Designing a minibinder against a PRC-barrel protein

The binder covers a surface of strands and loops where exposed phenylalanines and leucines lie among polar and charged side chains. The target is a PRC-barrel domain-containing protein from unclassified Candidatus Rokubacteria, and the binder is a helical chain of 92 residues.

Target sequence: MMVVDSGDTVVGNVTGFTFDGSQRVLPAVVLERNGQRVGLLVHPDRFEGSGPSLAYESLDCTGQAWLNGPFVTLILPGTIEGPGQTVYIPDLSATPGLVTAQSLLQMGRCFTFQFDVSPAVPALPLVDLDTVFTPPFRLK

Starting binder: QLSFDEFIELADGLLGQFFKRLLFFSGSGFTPDDREAYRRLRSKISRLFRRLRNGEDLDDITDELKDFFDEDDEENQEFVQLLIALLKKLRQ

Backbone model:
Amino acid sequence: MMVVDSGDTVVGNVTGFTFDGSQRVLPAVVLERNGQRVGLLVHPDRFEGSGPSLAYESLDCTGQAWLNGPFVTLILPGTIEGPGQTVYIPDLSATPGLVTAQSLLQMGRCFTFQFDVSPAVPALPLVDLDTVFTPPFRLK
Amino acid sequence: QLSFDEFIELADGLLGQFFKRLLFFSGSGFTPDDREAYRRLRSKISRLFRRLRNGEDLDDITDELKDFFDEDDEENQEFVQLLIALLKKLRQ
Repeated sequence: MMVVDSGDTVVGNVTGFTFDGSQRVLPAVVLERNGQRVGLLVHPDRFEGSGPSLAYESLDCTGQAWLNGPFVTLILPGTIEGPGQTVYIPDLSATPGLVTAQSLLQMGRCFTFQFDVSPAVPALPLVDLDTVFTPPFRLK
Repeated sequence: QLSFDEFIELADGLLGQFFKRLLFFSGSGFTPDDREAYRRLRSKISRLFRRLRNGEDLDDITDELKDFFDEDDEENQEFVQLLIALLKKLRQ
């Protein structure tokens, strides 16, 4: 069983199902891109990430984004933000450390407060999903 | 700096992320038992956040929140500590 877009382009194989915030059951898929495997949730008309919110050292969710660990899987958490549905993944080549963040980006909203992220690695952009897939999405 | 409404919105989002992380890293997706456990835990945590919104004591809410998670699970403890840090910022 797999998820496809409106043009029958394969998004990925279904690895399970989960709930959205309205308690609807959503397919979970593994997207393979550039040698990376990323867990995503698929709505009828959009994607949802599997990863944590993006943390920033700035006050306004700009500059280098950071992701909290741990990162011990063959399937990476992917965080989706921005109008093109950009997938962010952890930089596994980086040594995790402590980052004191000043803002957190969650579902398009920037929250300004200070908190520590440990272990933290840089968030890397992987792909803009809107350039690759066209809704509606369906099971096949 | 965070308003109370912003805090509740942020905390609810973090809860959703926590459950998605558990589901993906548990490996095989949802069974009917997993769905029911998720609903129960989310309902309990949402009730705590509503009680905080309604003016209940922050220390009491924090203590109850800690009781929902296994003290021996390091991933759960990292999530709980982030949420407690947010709660403390709201108090100030």

All structures are computer models, and all outcomes are predicted from them rather than measured. Each design changes binder residues in the baseline, the best binder so far.

1. Problem: What do Leu10→Lys and Gly13→Ala in helix 1 do alongside Glu75→Leu in helix 4? Solution: They are predicted to impair binding and are dropped. No reliable complex emerges. Leu10 normally sits against target Leu104, Phe111 and Phe113, where a charge is plausibly unwelcome, though the other changes may contribute.

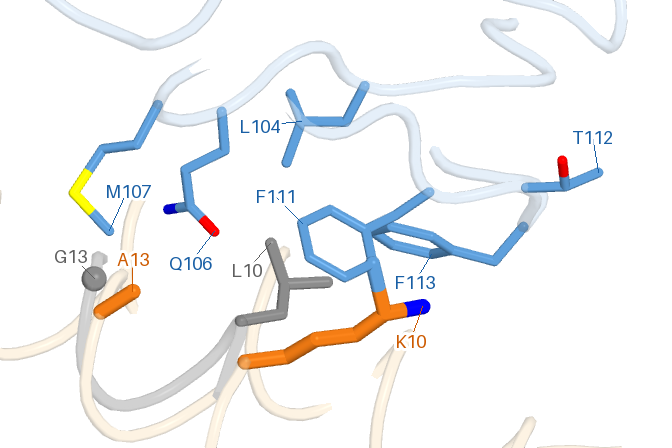
Leu10→Lys and Gly13→Ala near target Leu104, Gln106, Phe111 and Phe113, with old side chains gray, new ones orange and target residues blue. These views use one predicted model apiece and draw its polar contacts as dashes; the description keeps to bonds found in a majority of the models.

2. Problem: How does the loop change Phe30→Ile fare? Solution: It is predicted to be neutral, so the baseline stays. Isoleucine still meets target Thr18 and Phe19 but loses the packing and backbone hydrogen bond with Phe17, suggesting the ring is dispensable.

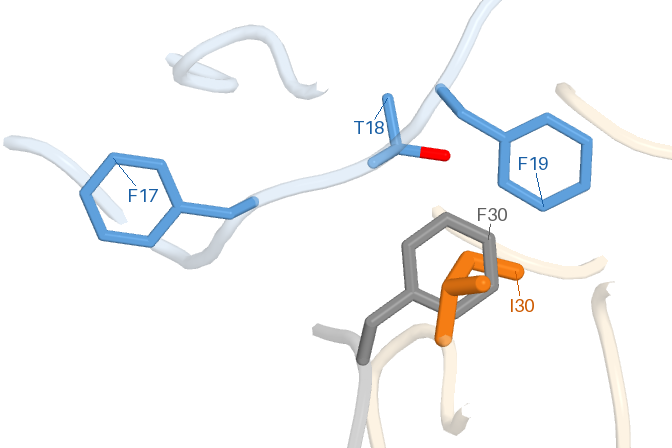
Phe30→Ile beside target Phe17, Thr18 and Phe19.

3. Problem: What follows from Arg21→Gln and Phe25→Leu in helix 1, with Leu86→Trp in helix 4? Solution: Predicted affinity holds level, and none is kept. Position 21 loses hydrogen bonds to the target backbone, and position 25 trades target Thr73 and Pro77 for Val72. Trp86 reaches beyond target Phe113 to Leu104 and Phe115, perhaps compensating.

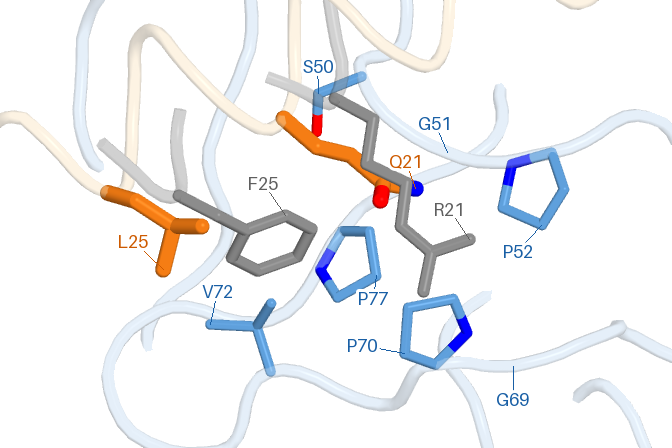
Arg21→Gln and Phe25→Leu near target Gly69, Pro70, Val72 and Pro77.

4. Problem: What about Gly13→Met in helix 1 and Gly29→Leu in the following loop? Solution: The pair is predicted to be neutral and is left behind. Met13 settles against target Gln106 and Met107, but Leu29 finds no lasting partner, and binder Lys20 loses its hydrogen bond to target Gly49.

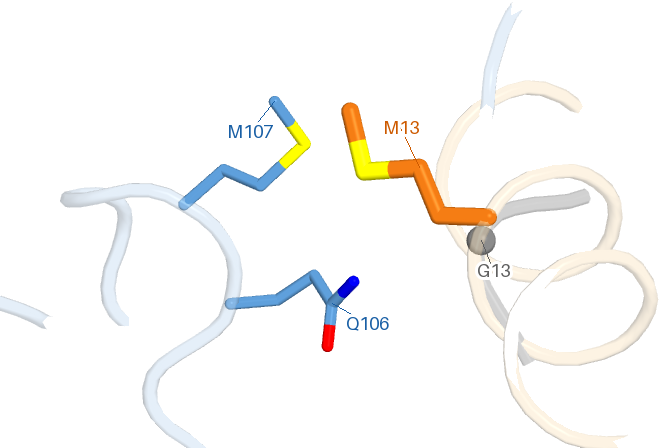
Gly13→Met beside target Gln106 and Met107.

5. Problem: How do Glu9→Trp and Leu23→Tyr in helix 1 combine with Arg35→Phe in helix 2? Solution: This design is expected to be a weaker binder and is discarded. Tryptophan cannot preserve Glu9's salt bridge to target Arg109, but without a dependable model the cause remains uncertain.

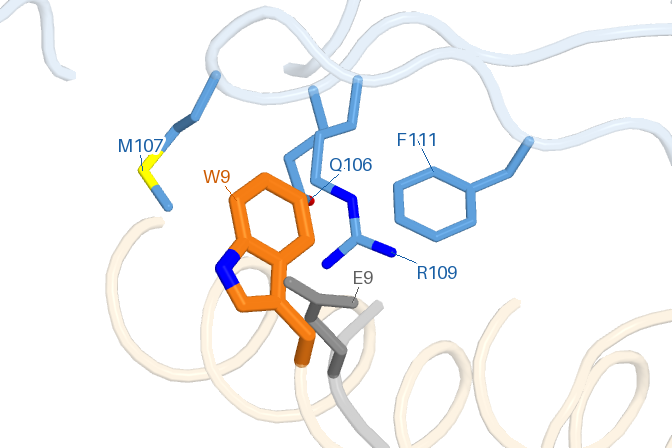
Glu9→Trp near target Arg109 and Phe111.

6. Problem: What comes of Gln17→Glu in helix 1 and Thr62→Ile in helix 3? Solution: Predicted affinity increases, and both enter the baseline. Glu17 keeps the hydrogen bonds to target Ser53 and adds packing there, while losing the bond to Gln106. A carboxylate may suit serine's hydrogen-bond donors, although Ile62, away from the interface, could also matter.

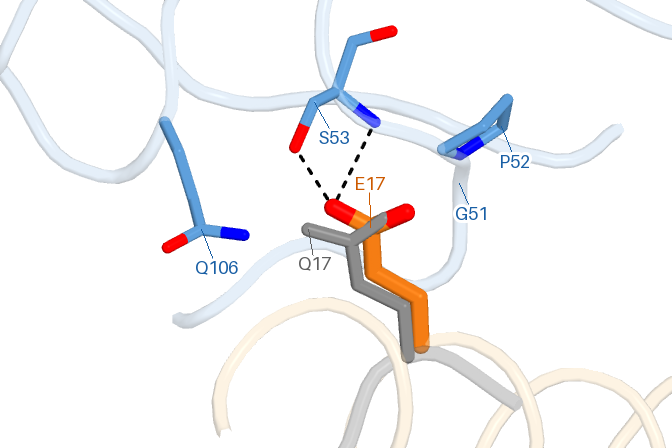
Gln17→Glu beside target Pro52, Ser53 and Gln106.

7. Problem: Does Leu82→Ile in helix 4 matter? Solution: It is predicted to be neutral, and leucine stays. Isoleucine only grazes target Phe115, where leucine rests firmly, so looser packing seems tolerable here.

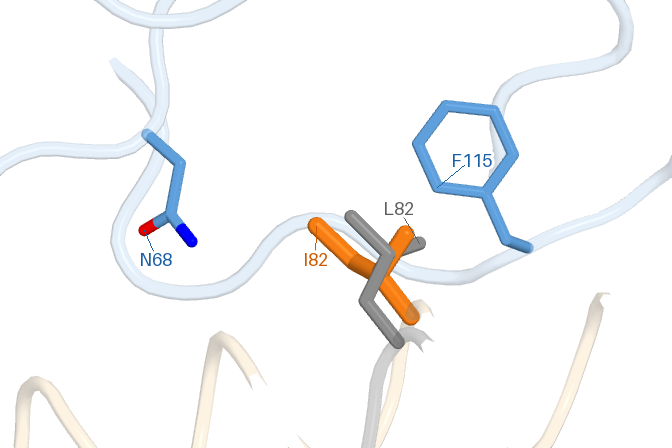
Leu82→Ile near target Asn68 and Phe115.

8. Problem: What happens with Leu10→Val in helix 1, Phe30→Gly in the loop and Glu78→Pro in helix 4? Solution: The set is predicted to be beneficial and is kept. Val10 preserves leucine's contacts with target Gln106, Phe111 and Phe113. Gly30 exchanges packing for a backbone hydrogen bond with target Phe17, and Pro78 rests on target Asn68, where glutamate had only glancing contacts nearby. No single change can be credited.

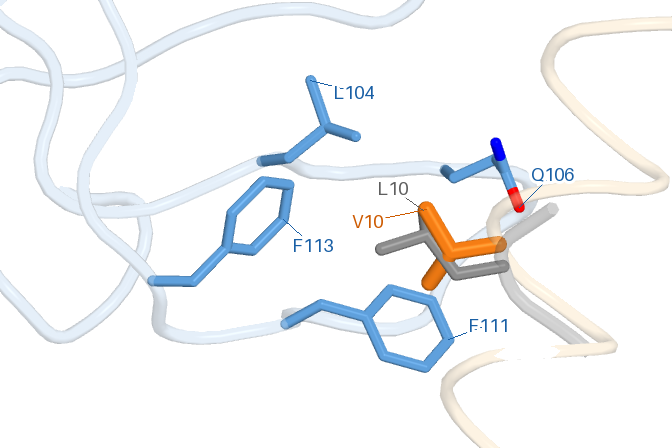
Leu10→Val among target Leu104, Gln106, Phe111 and Phe113.

9. Problem: How do Glu9→Ser in helix 1 and Arg39→Ile in helix 2 fare? Solution: Predicted affinity decreases, so the baseline stands. Binder positions 6 and 9 both lose salt bridges to target Arg109, and position 39 swaps a hydrogen bond to target Gln23 for contact with Phe19. The added packing apparently cannot replace these polar links.

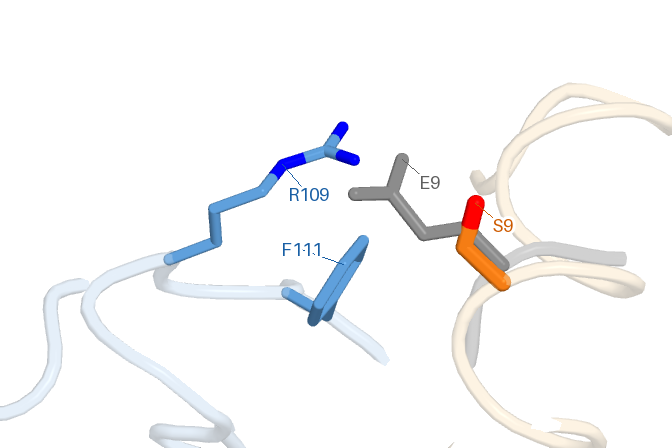
Glu9→Ser beside target Arg109 and Phe111.

10. Problem: What does Gly30→Ile do in the loop? Solution: Predicted binding is about the same, and glycine remains. The backbone hydrogen bond to target Phe17 disappears without replacement, suggesting that it contributes little.

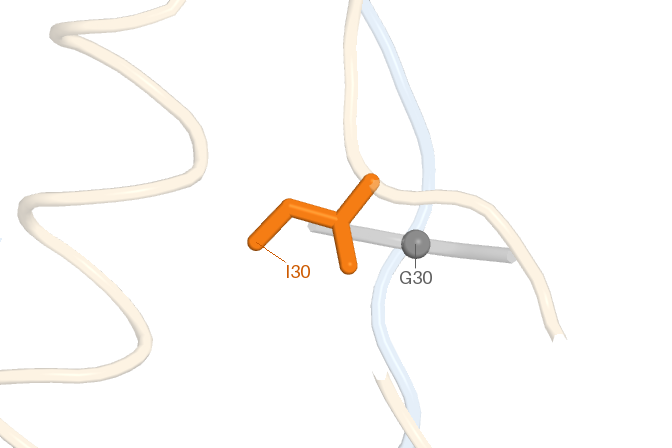
Gly30→Ile, with the old binder overlaid on the new model and no target residue near enough to draw.

11. Problem: What results from Gly29→Ser in the loop and Leu86→Lys in helix 4? Solution: The pair is predicted to be strongly deleterious and is rejected. The binder cannot be placed reliably. Putting a charge where Leu86 meets target Phe113 is a plausible cause, but serine may also disturb the loop.

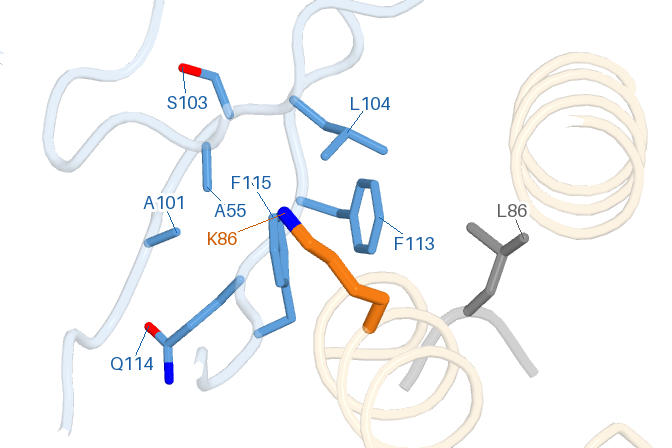
Leu86→Lys, overlaid on the baseline complex, near target Leu104, Phe113 and Phe115.

12. Problem: What is the effect of Glu9→Arg, Arg35→Glu and Pro78→Leu, in helices 1, 2 and 4? Solution: They are predicted to impair binding, and none is kept. Arg9 brings a positive charge up to target Arg109, replacing a salt bridge with likely repulsion. That may outweigh Glu35's new hydrogen bonds to target Thr18 and Phe19, though position 78 also shifts from target Asn68 to Pro119.

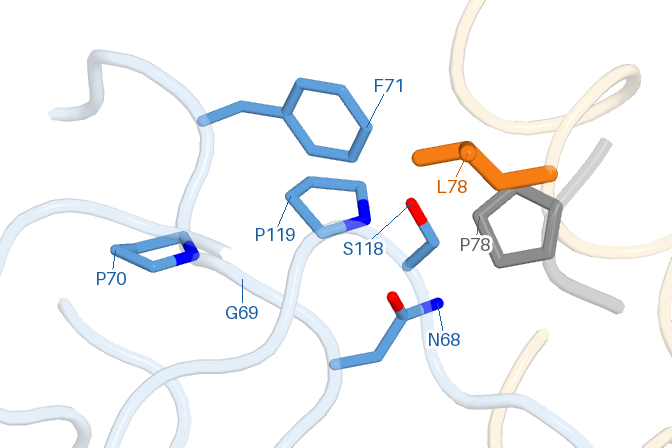
Pro78→Leu near target Asn68, Pro70 and Pro119.

13. Problem: How does Leu14→Met in helix 1 turn out? Solution: A weaker binder is expected, so leucine stays. Both side chains merely brush target Leu104 and Gln106, which does not explain the result. The effect may be indirect, since binder Val10 and Ala85 lose contact with target Phe113 and Phe115, respectively.

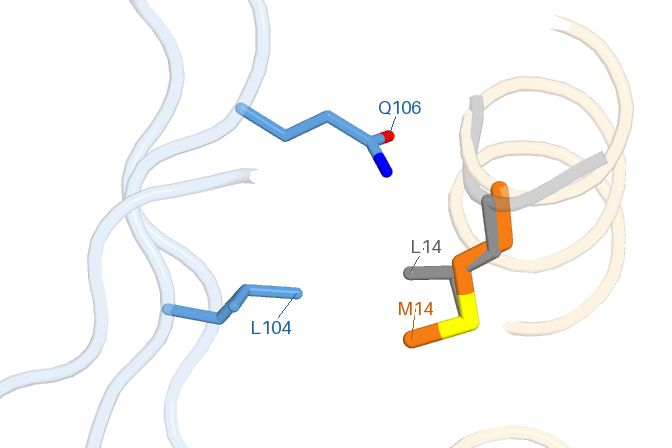
Leu14→Met near target Leu104 and Gln106.

14. Problem: What about Phe24→Met in helix 1? Solution: It is predicted to improve binding and joins the baseline. Methionine retains target Ala28, Gly39, Leu41 and Ser50 as partners but loses Leu40. Its flexibility may let neighbors settle differently, as binder Leu23 moves from target Thr18 to Phe19.

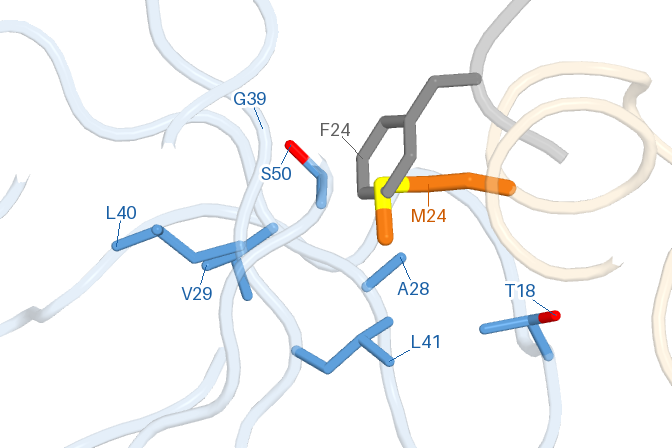
Phe24→Met among target Ala28, Gly39, Leu40, Leu41 and Ser50.

15. Problem: What does the loop change Gly30→Ile do on this baseline? Solution: Here it is predicted to be deleterious and is dropped. Isoleucine lies against target Thr18 and Phe19, which glycine only skims, so the contacts leave the decline unexplained. The same change can fare differently in another background.

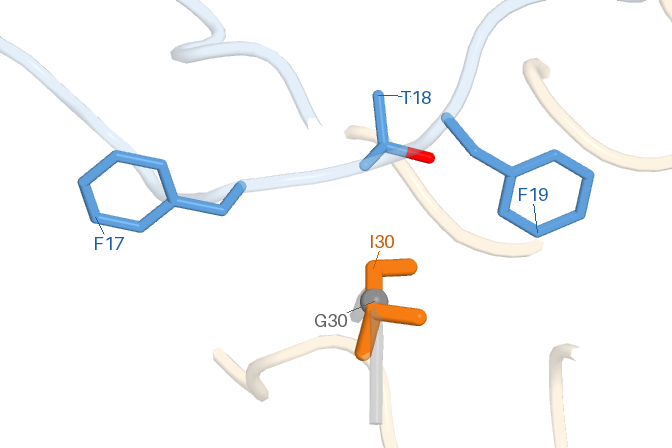
Gly30→Ile beside target Phe17, Thr18 and Phe19.

16. Problem: What follows from Glu6→Asp, Tyr38→Leu and Leu82→Ile, in helices 1, 2 and 4? Solution: This design is expected to be a stronger binder and becomes the baseline. Asp6 keeps the salt bridge to target Arg109, and Leu38 holds target Phe19 while releasing Gln23. Ile82 now spans target Phe113 as well as Phe115. The fit may be snugger, but the changes are not separated on this baseline.

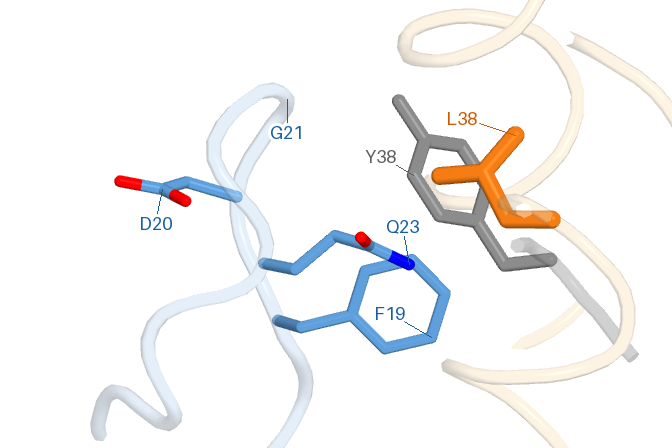
Tyr38→Leu near target Phe19 and Gln23.

17. Problem: How do Leu2→Tyr near the N-terminus, Met24→Ala in helix 1 and Pro78→Met in helix 4 combine? Solution: They are predicted to be neutral and are not adopted. Tyr2 adds hydrogen bonds to target Thr112, and position 78 moves from target Asn68 to Pro70. The short Ala24 loses methionine's contacts, so gains and losses may cancel.

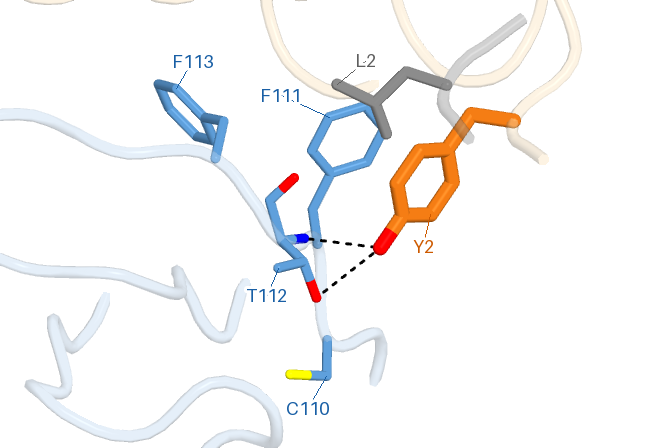
Leu2→Tyr beside target Phe111 and Thr112.

The best overall is design 16, predicted to bind far better than the starting binder: QLSFDDFIEVADGLLGEFFKRLLMFSGSGGTPDDREALRRLRSKISRLFRRLRNGEDLDDIIDELKDFFDEDDEENQPFVQILIALLKKLRQ

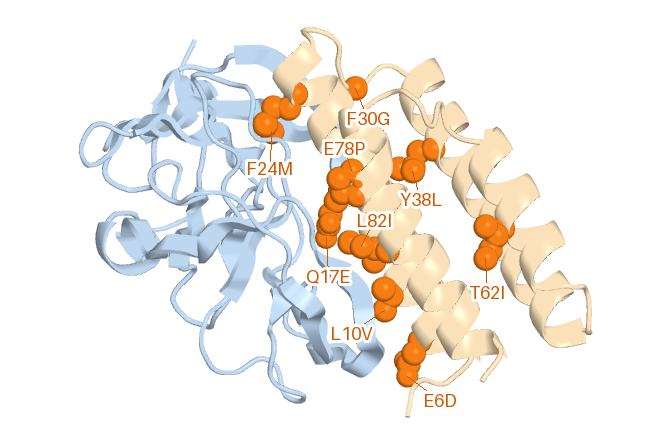
The final complex, with the target pale blue, the binder pale orange and side chains that differ from the start as orange spheres.

The predictions favor nonpolar side chains at binder positions 2, 10, 82, 85 and 86, covering target Phe111, Phe113 and Phe115. They favor acidic residues at 6 and 9 facing target Arg109, and glutamate at 17 facing target Ser53. Binder Lys20, never varied, pairs with target Glu48. Methionine is preferred to phenylalanine at 24, against target Leu41, while binder Leu23, Arg35 and Leu38 gather around target Phe19. The best design also has glycine at 30 and proline at 78.

The predictions argue against methionine at 14 and, once Met24 is present, isoleucine at 30. Lysine at 10 or 86 and the loss of the acid at 9 also look worth avoiding, although each appears only alongside other changes.